Target, 8-oxo-dGTP diphosphatase from Actinomycetota: MVRIVVAGAVIREWGGANRVLLAQRAYPPHLAGLWELPGGKVEEGESPAQALERELREELEIEVVGGDRIGDAVPVGDDLELRAYRARWVAGEPVAVEHRALGWFDDAEVVRLADSGEMVPADVGWVRELVDLLRRPGPF

Starting nanobody, numbered sequentially like the target: QLQLVESGGGLVQAGGSLRLSCTASGSIYDAGWFRQGPGKEREFVAVISWNGGPTYYVDSVKGRFTISRDNAKNTLYLQMNSLKSEDTAVYYCAAFGYDGPGDWYWGKGTRVTVSS

Folding the sequences together gives this model.
């Protein structure tokens, strides 16, 4: 059975640009200060969409509806995958419950974070597809 | 669900070496070692990324300890050289995910005692 970890791309338009919500890790030490798509593990009896909705409620105090997968799954050994999904914002204003900080980043800023080594390494593989998503017209 | 089992602890004289192992019941993401000395809180020792790339060490063990992993065996290692009495502790294996501290996986620990 493959264990799944989901990450969510919450995208909103404002100020003339589409922006994705990224969360800055506080720990562990090798990830502290790096930015990621927030998420977590899929638990027994959950779909990936349900897990993402639960994780973002817990971590950010927002309500989302899970959407389509972004990019390729990242395999970790034989029985663990990391997956990114679109997460359509429905309600709530994001609060950093466990993260150091939150931020809304446009496509150029996401590229800059990735190029400067400021993104969590596992997420870097999704940057191209995320940037493509940020460059298309809404709605999200 | 995911189980982590440490081994390799024991009694060793100062200046000696030990190799700790941690075997996981499945694939692990980023992983590391923590330790808890007598009367102290659990503290970070070393961490290694899931792909074997970046590693980080607490300053007191740099140059003496080496963390490594074998993902085919779901196993994490800590090679401890030039041991000091200050290294006496219970050593815990941890596997991290995207989640916060409540969603980490921990082993039960293996005791290391460094005698002078």
């Amino acid at each position: 059975m493959v264990r799944i970890v989901v990450a969510g791309a919450v995208i909103r338009e404002w100020g003339g640009a589409n922006r994705v919500l990224l969360a800055q890790r506080a720990y562990p030490p090798h990830l502290a200060g790096l930015w990621e798509l927030p998420g977590g593990k899929v638990e027994e009896g959950e779909s990936p969409a349900q897990a993402l909705e639960r994780e973002l409620r817990e971590e950010l105090e927002i309500e989302v509806v899970g959407g389509d997968r972004i990019g390729d799954a990242v395999p970790v050994g034989d029985d663990l995958e990391l997956r990114a999904y679109r997460a359509r914002w429905v309600a709530g204003e994001p609060v950093a419950v466990e993260h150091r900080a939150l931020g809304w980043f446009d496509d150029a800023e996401v590229v800059r974070l990735a190029d400067s080594g400021e993104m969590v390494p596992a997420d870097v593989g999704w940057v191209r597809e995320l940037v493509d998503l940020l460059r298309r017209p809404g709605p999200f | 669900q995911l189980q982590l089992v440490e081994s390799g602890g024991g009694l060793v004289q100062a200046g000696g070496s030990l190799r700790l192992s941690c075997t996981a019941s499945g694939s692990i993401y980023d992983a590391g070692w923590f330790r808890q000395g007598p009367g102290k809180e659990r503290e970070f020792v070393a961490v290694i990324s899931w792909n074997g790339g970046p590693t980080y060490y607490v300053d007191s063990v740099k140059g003496r300890f080496t963390i490594s992993r074998d993902n085919a065996k779901n196993t994490l290692y800590l090679q401890m050289n030039s041991l000091k009495s200050e290294d006496t502790a219970v050593y815990y294996c941890a596997a991290f995910g995207y989640d916060g501290p409540g969603d980490w996986y921990w082993g039960k620990g293996t005791r290391v005692t460094v005698s002078s």

All structures and binding effects are predicted rather than measured, and may be mistaken.

We would call the binder mutations S27->F and W50->Q a losing pair for predicted binding. In the starting design, S27 hydrogen-bonds with target R3, V76, D78 and D79, while W50 rests on target V74 and V76. The variant cannot be placed reliably on the target, and the two effects cannot be separated.

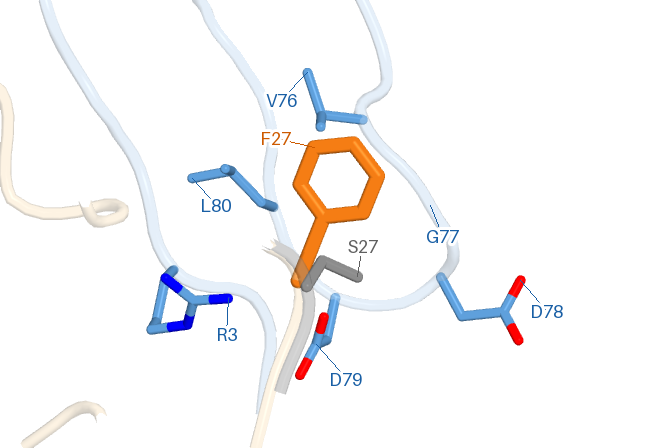
S27->F overlaid on the earlier pose near target R3, V76, D78 and D79, with the old side chain gray, the new one orange and target residues blue. These views use one predicted model apiece and draw its polar contacts as dashes; the text goes by what most predictions agree on, which may be fewer bonds.

The variant with Y29->F and D99->K shows a predicted affinity gain and becomes the working design. D99 lies close to the like-charged target E55 and E59, whereas K99 forms salt bridges with target E36 and D123 and hydrogen-bonds to the L37 backbone. F29 keeps the contact with target L82 and adds V76 and A122. Either charge matching or packing could account for the gain.

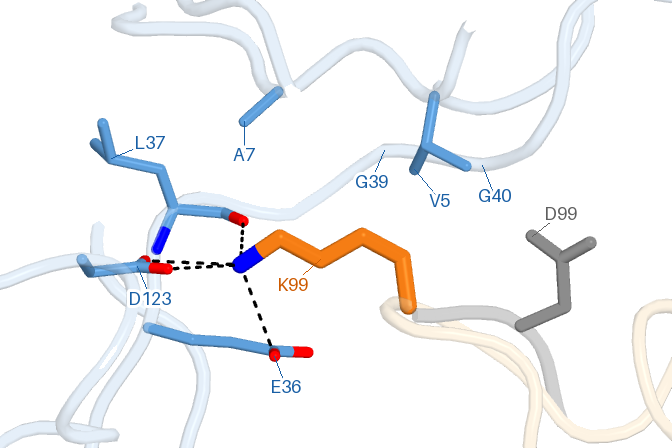
D99->K among target V5, E36, L37, G39 and D123.

Y98->A makes predicted binding stronger and is carried forward. The tyrosine contacts target V5, L82, A122 and W126 and hydrogen-bonds to D123. Alanine retains only the L82 contact and a backbone hydrogen bond to target R25. Losing contacts does not itself explain the improvement, although the ring may crowd this site.

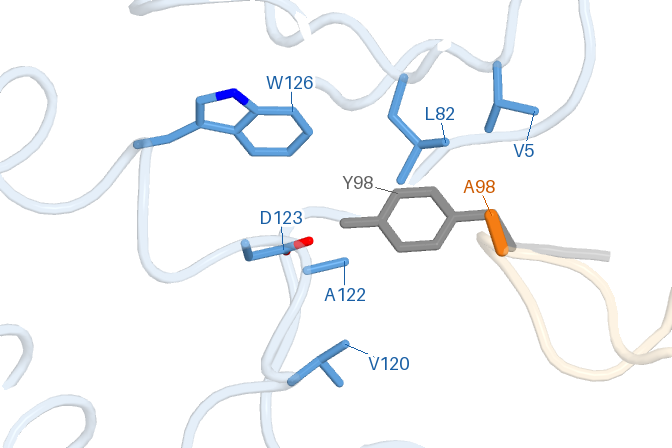
Y98->A beside target V5, L82, A122, D123 and W126.

S27->W is a heavy loser for predicted binding. Serine's hydrogen bonds to target R3 and D79 give way to packing against R3 and K41, and binder F29 and W50 lose some hydrophobic contacts. The indole appears too large to take serine's place against the acidic target loop.

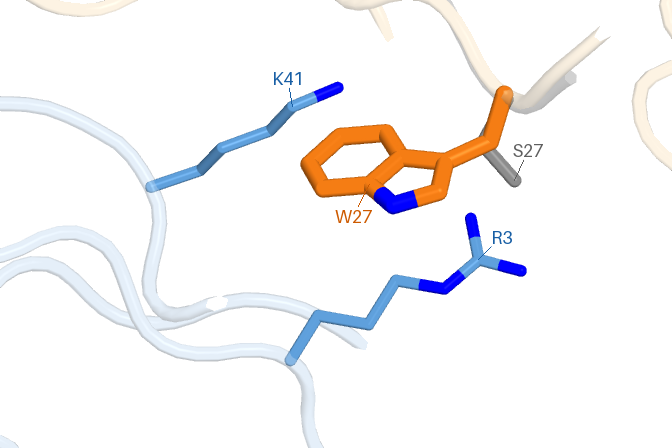
S27->W near target R3 and K41, with the old binder overlaid on the new pose.

The F29->Y variant gives approximate parity in predicted affinity, so the working design keeps F29. Both rings lie against target V76, L82 and A122, and the hydroxyl seems to matter little. This points to D99->K as the likelier source of the earlier paired gain.

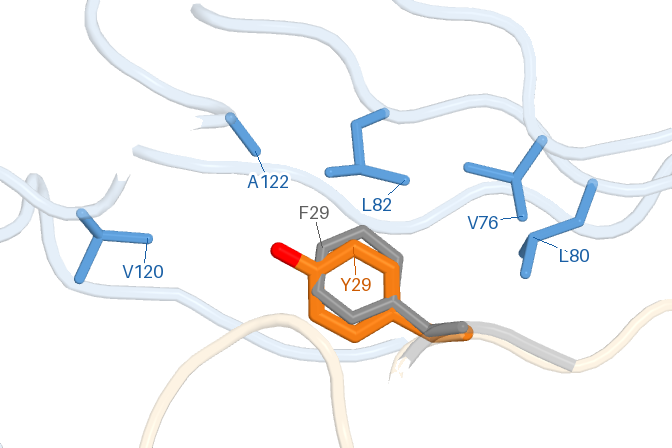
F29->Y against target V76, L82 and A122.

Together, G100->H and D103->Q make modelled binding much weaker. Glycine only grazes the target, while histidine meets target E59 and hydrogen-bonds to the G39 backbone. Q103 replaces a like-charge approach to target E55 with hydrogen bonds to E55 and the K41 backbone. However, binder A98 loses target R25 and L82, and binder P101 loses target E98. Bulk at position 100 may displace the binder loop, though neither mutation is tested alone.

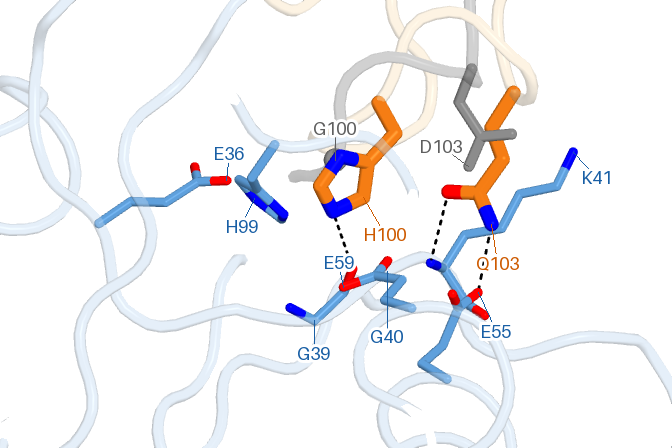
G100->H and D103->Q near target G39, K41, E55 and E59.

We would count I28->T with K99->Y as a loser for predicted binding. Binder position 28 makes only marginal contact with either side chain. Y99 still lies against target V5, A7 and G39 but lacks the salt bridges to E36 and D123 and the hydrogen bond to L37. Removing the positive charge from this acidic pocket is a plausible cause, but T28 may contribute.

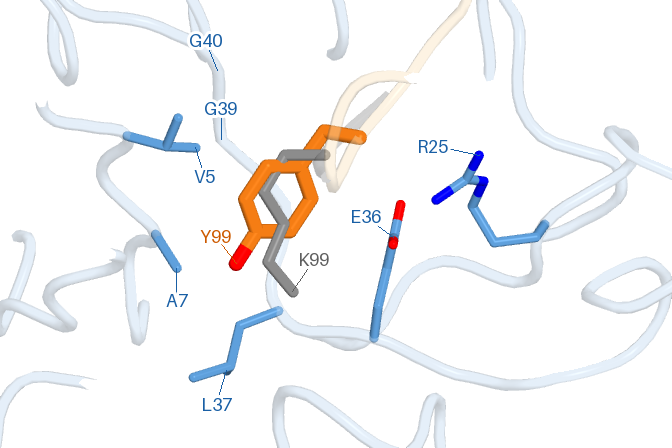
K99->Y among target V5, A7, E36, L37 and G39.

The V47->T variant leaves predicted affinity about level and is not retained. Threonine, similar in shape to valine, preserves the packing against target H30 and adds a hydrogen bond to it. That bond may only repay the cost of removing water from the hydroxyl.

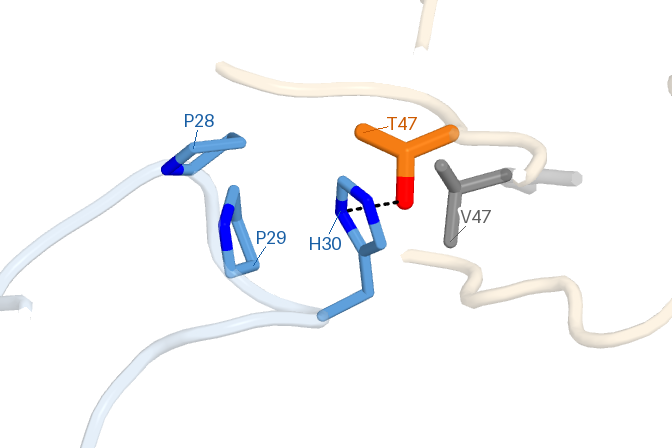
V47->T beside target P28, P29 and H30.

S27->L combined with G100->R makes predicted binding far weaker. No dependable pose emerges, so the new contacts are unknown. Leucine cannot reproduce serine's side-chain hydrogen bond to target D79, and arginine may not fit where glycine skirts target R25, E36, G39 and E59, despite the nearby acids.

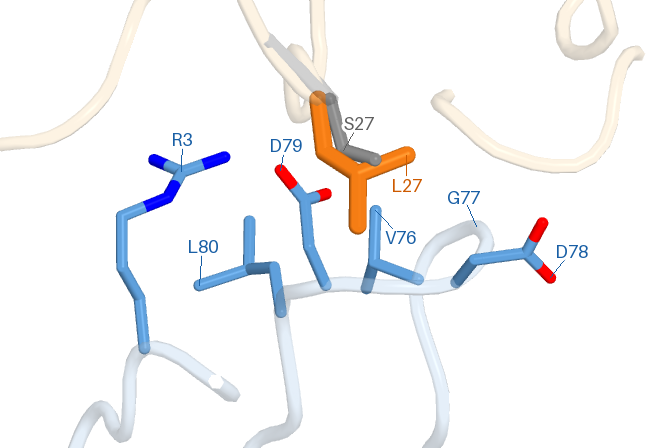
S27->L overlaid on the earlier pose near target R3, D78 and D79.

The pair S27->A and K99->D loses by a wide margin in predicted binding, again without a reliable pose. Alanine removes the hydroxyl that bonds to target D79, and aspartate reverses the charge that pairs with target E36 and D123. Both changes are plausibly costly, but their shares are unresolved.

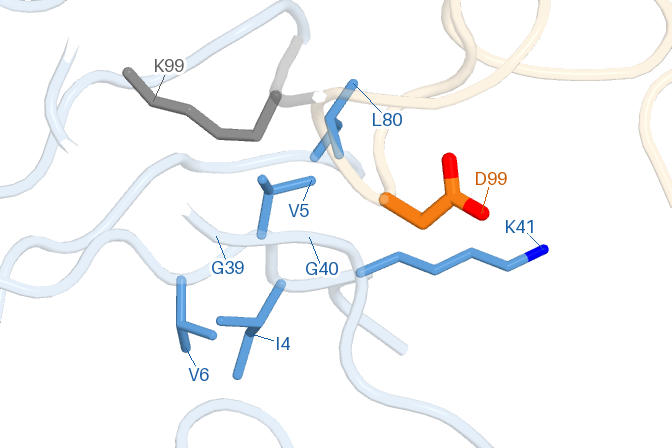
K99->D overlaid on the earlier pose near target V5, G39, G40 and K41.

The P54->I variant yields a gain in predicted affinity and becomes the working design. Proline has no persistent contact with the target, whereas isoleucine reaches target H30 and P121. Binder W50 also gains contacts with target P121 and A122, suggesting that the benefit comes from a broader hydrophobic patch.

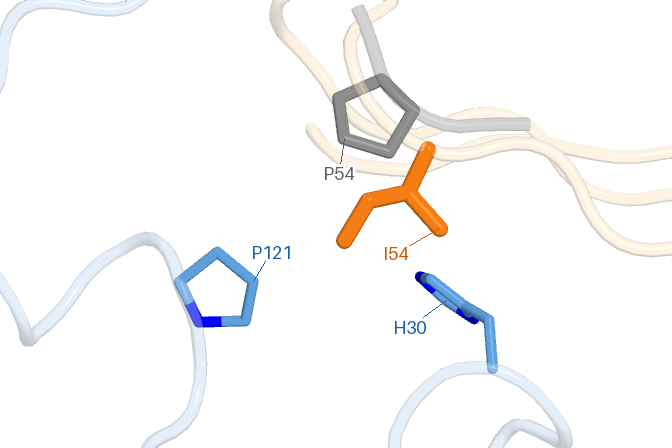
P54->I with target H30 and P121.

F29->I weakens computed binding. Isoleucine keeps target V76 and picks up L80, but gives up L82 and A122. Binder W50 loses target P121 and A122, and binder S27 loses its hydrogen bond to the target D78 backbone. Since phenylalanine and tyrosine perform alike, this site seems to need the reach of an aromatic ring as well as hydrophobicity.

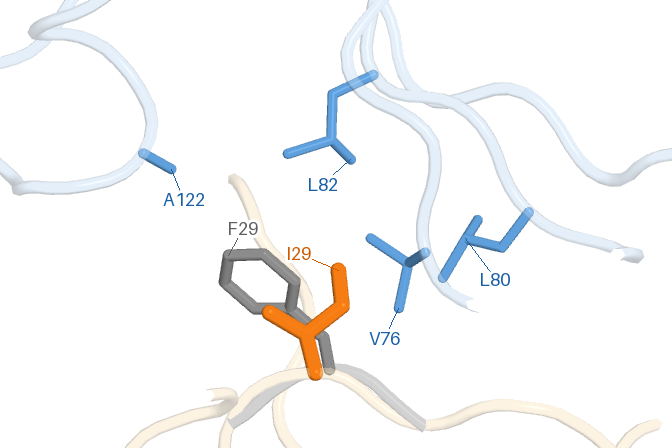
F29->I among target V76, L80, L82 and A122.

We would rate P101->I with D103->Y a major loser for predicted binding. In the working design, P101 rests against target E98, and D103 now forms a salt bridge with target K41. Neither replacement holds a stable contact, the pose shifts, and binder K99 loses its packing against target V5 and E36. Proline's rigidity may help shape the binder loop, but the paired change leaves this open.

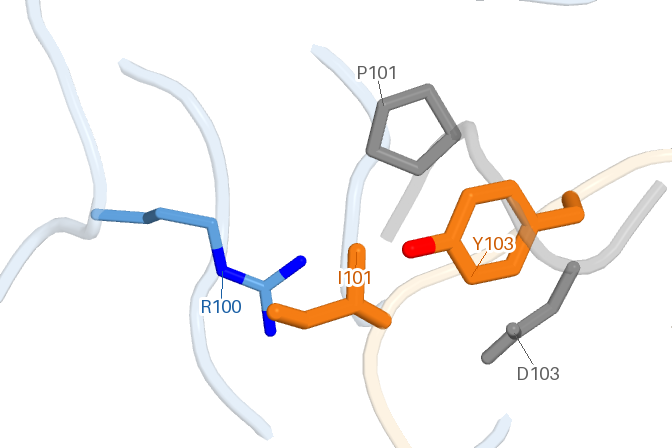
P101->I and D103->Y near target R100, with the old binder overlaid on the new pose.

The D103->S variant is near parity in predicted affinity, and D103 stays. A hydrogen bond to target K41 replaces the salt bridge, while binder A98 gains packing against target V5 and binder K99 loses packing against target E36. A negative charge at position 103 therefore appears dispensable.

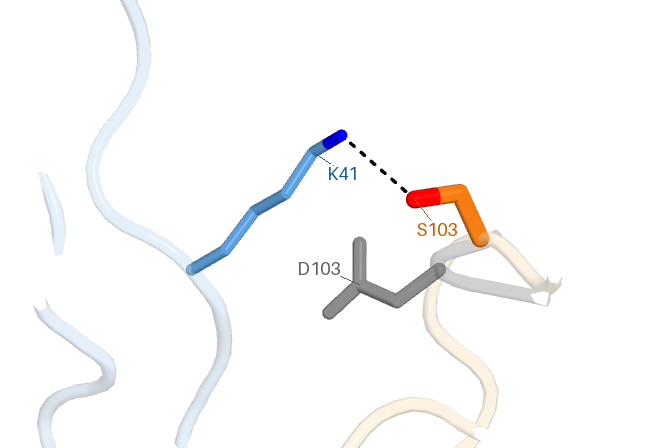
D103->S beside target K41.

A98->F with P101->W makes predicted binding weaker. F98 adds contacts with target V5, A122 and W126, and W101 packs against target Y27 and E98 and makes backbone hydrogen bonds to both. Binder W50, however, loses target P121 and A122. The result is consistent with an aromatic ring crowding position 98, as inferred for tyrosine, although W101 could also be responsible.

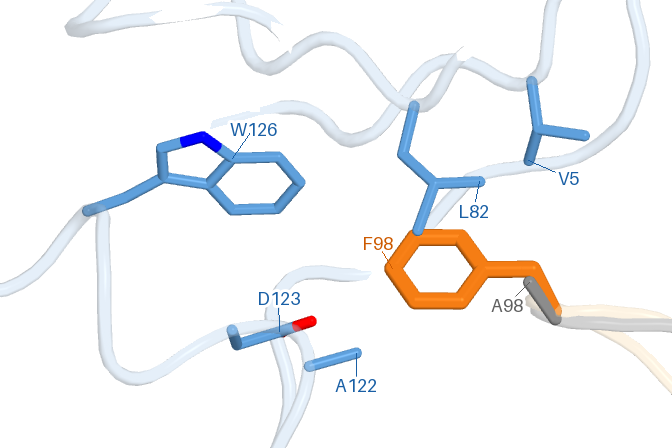
A98->F among target V5, L82, A122 and W126.

The best design of the series carries Y29->F, P54->I, Y98->A and D99->K. Its interface is modelled with confidence, and its predicted binding is far better than that of the start.

Final sequence: QLQLVESGGGLVQAGGSLRLSCTASGSIFDAGWFRQGPGKEREFVAVISWNGGITYYVDSVKGRFTISRDNAKNTLYLQMNSLKSEDTAVYYCAAFGAKGPGDWYWGKGTRVTVSS

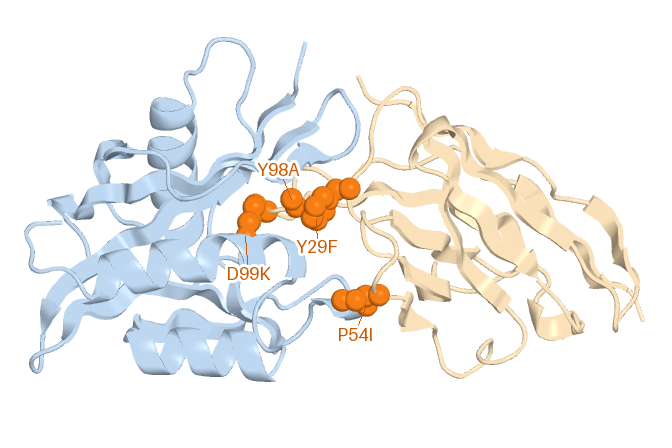
The final complex, with the target pale blue, the binder pale orange and the side chains that differ from the start as orange spheres.

Against this target, the predictions favor a binder with serine at position 27, hydrogen-bonded to the target loop around D79, and lysine at position 99, paired with target E36 and D123. They also favor an aromatic ring at binder position 29, spanning target V76, L82 and A122, with binder W50 and a hydrophobic residue such as isoleucine at 54 extending the packing to target V74, P121 and H30. Around binder K99, the preferred loop has compact residues: alanine at 98 and, on the evidence of paired mutations only, glycine at 100 and proline at 101. Binder position 47 accepts valine or threonine, and 103 accepts aspartate or serine.

The predictions disfavor bulk at binder position 27, isoleucine at 29 and large rings at 98, and probably also loss of the positive charge at 99 or large side chains at 100 and 101. Additional contacts are no guarantee of better predicted binding, particularly when they come at the expense of contacts made by neighboring residues.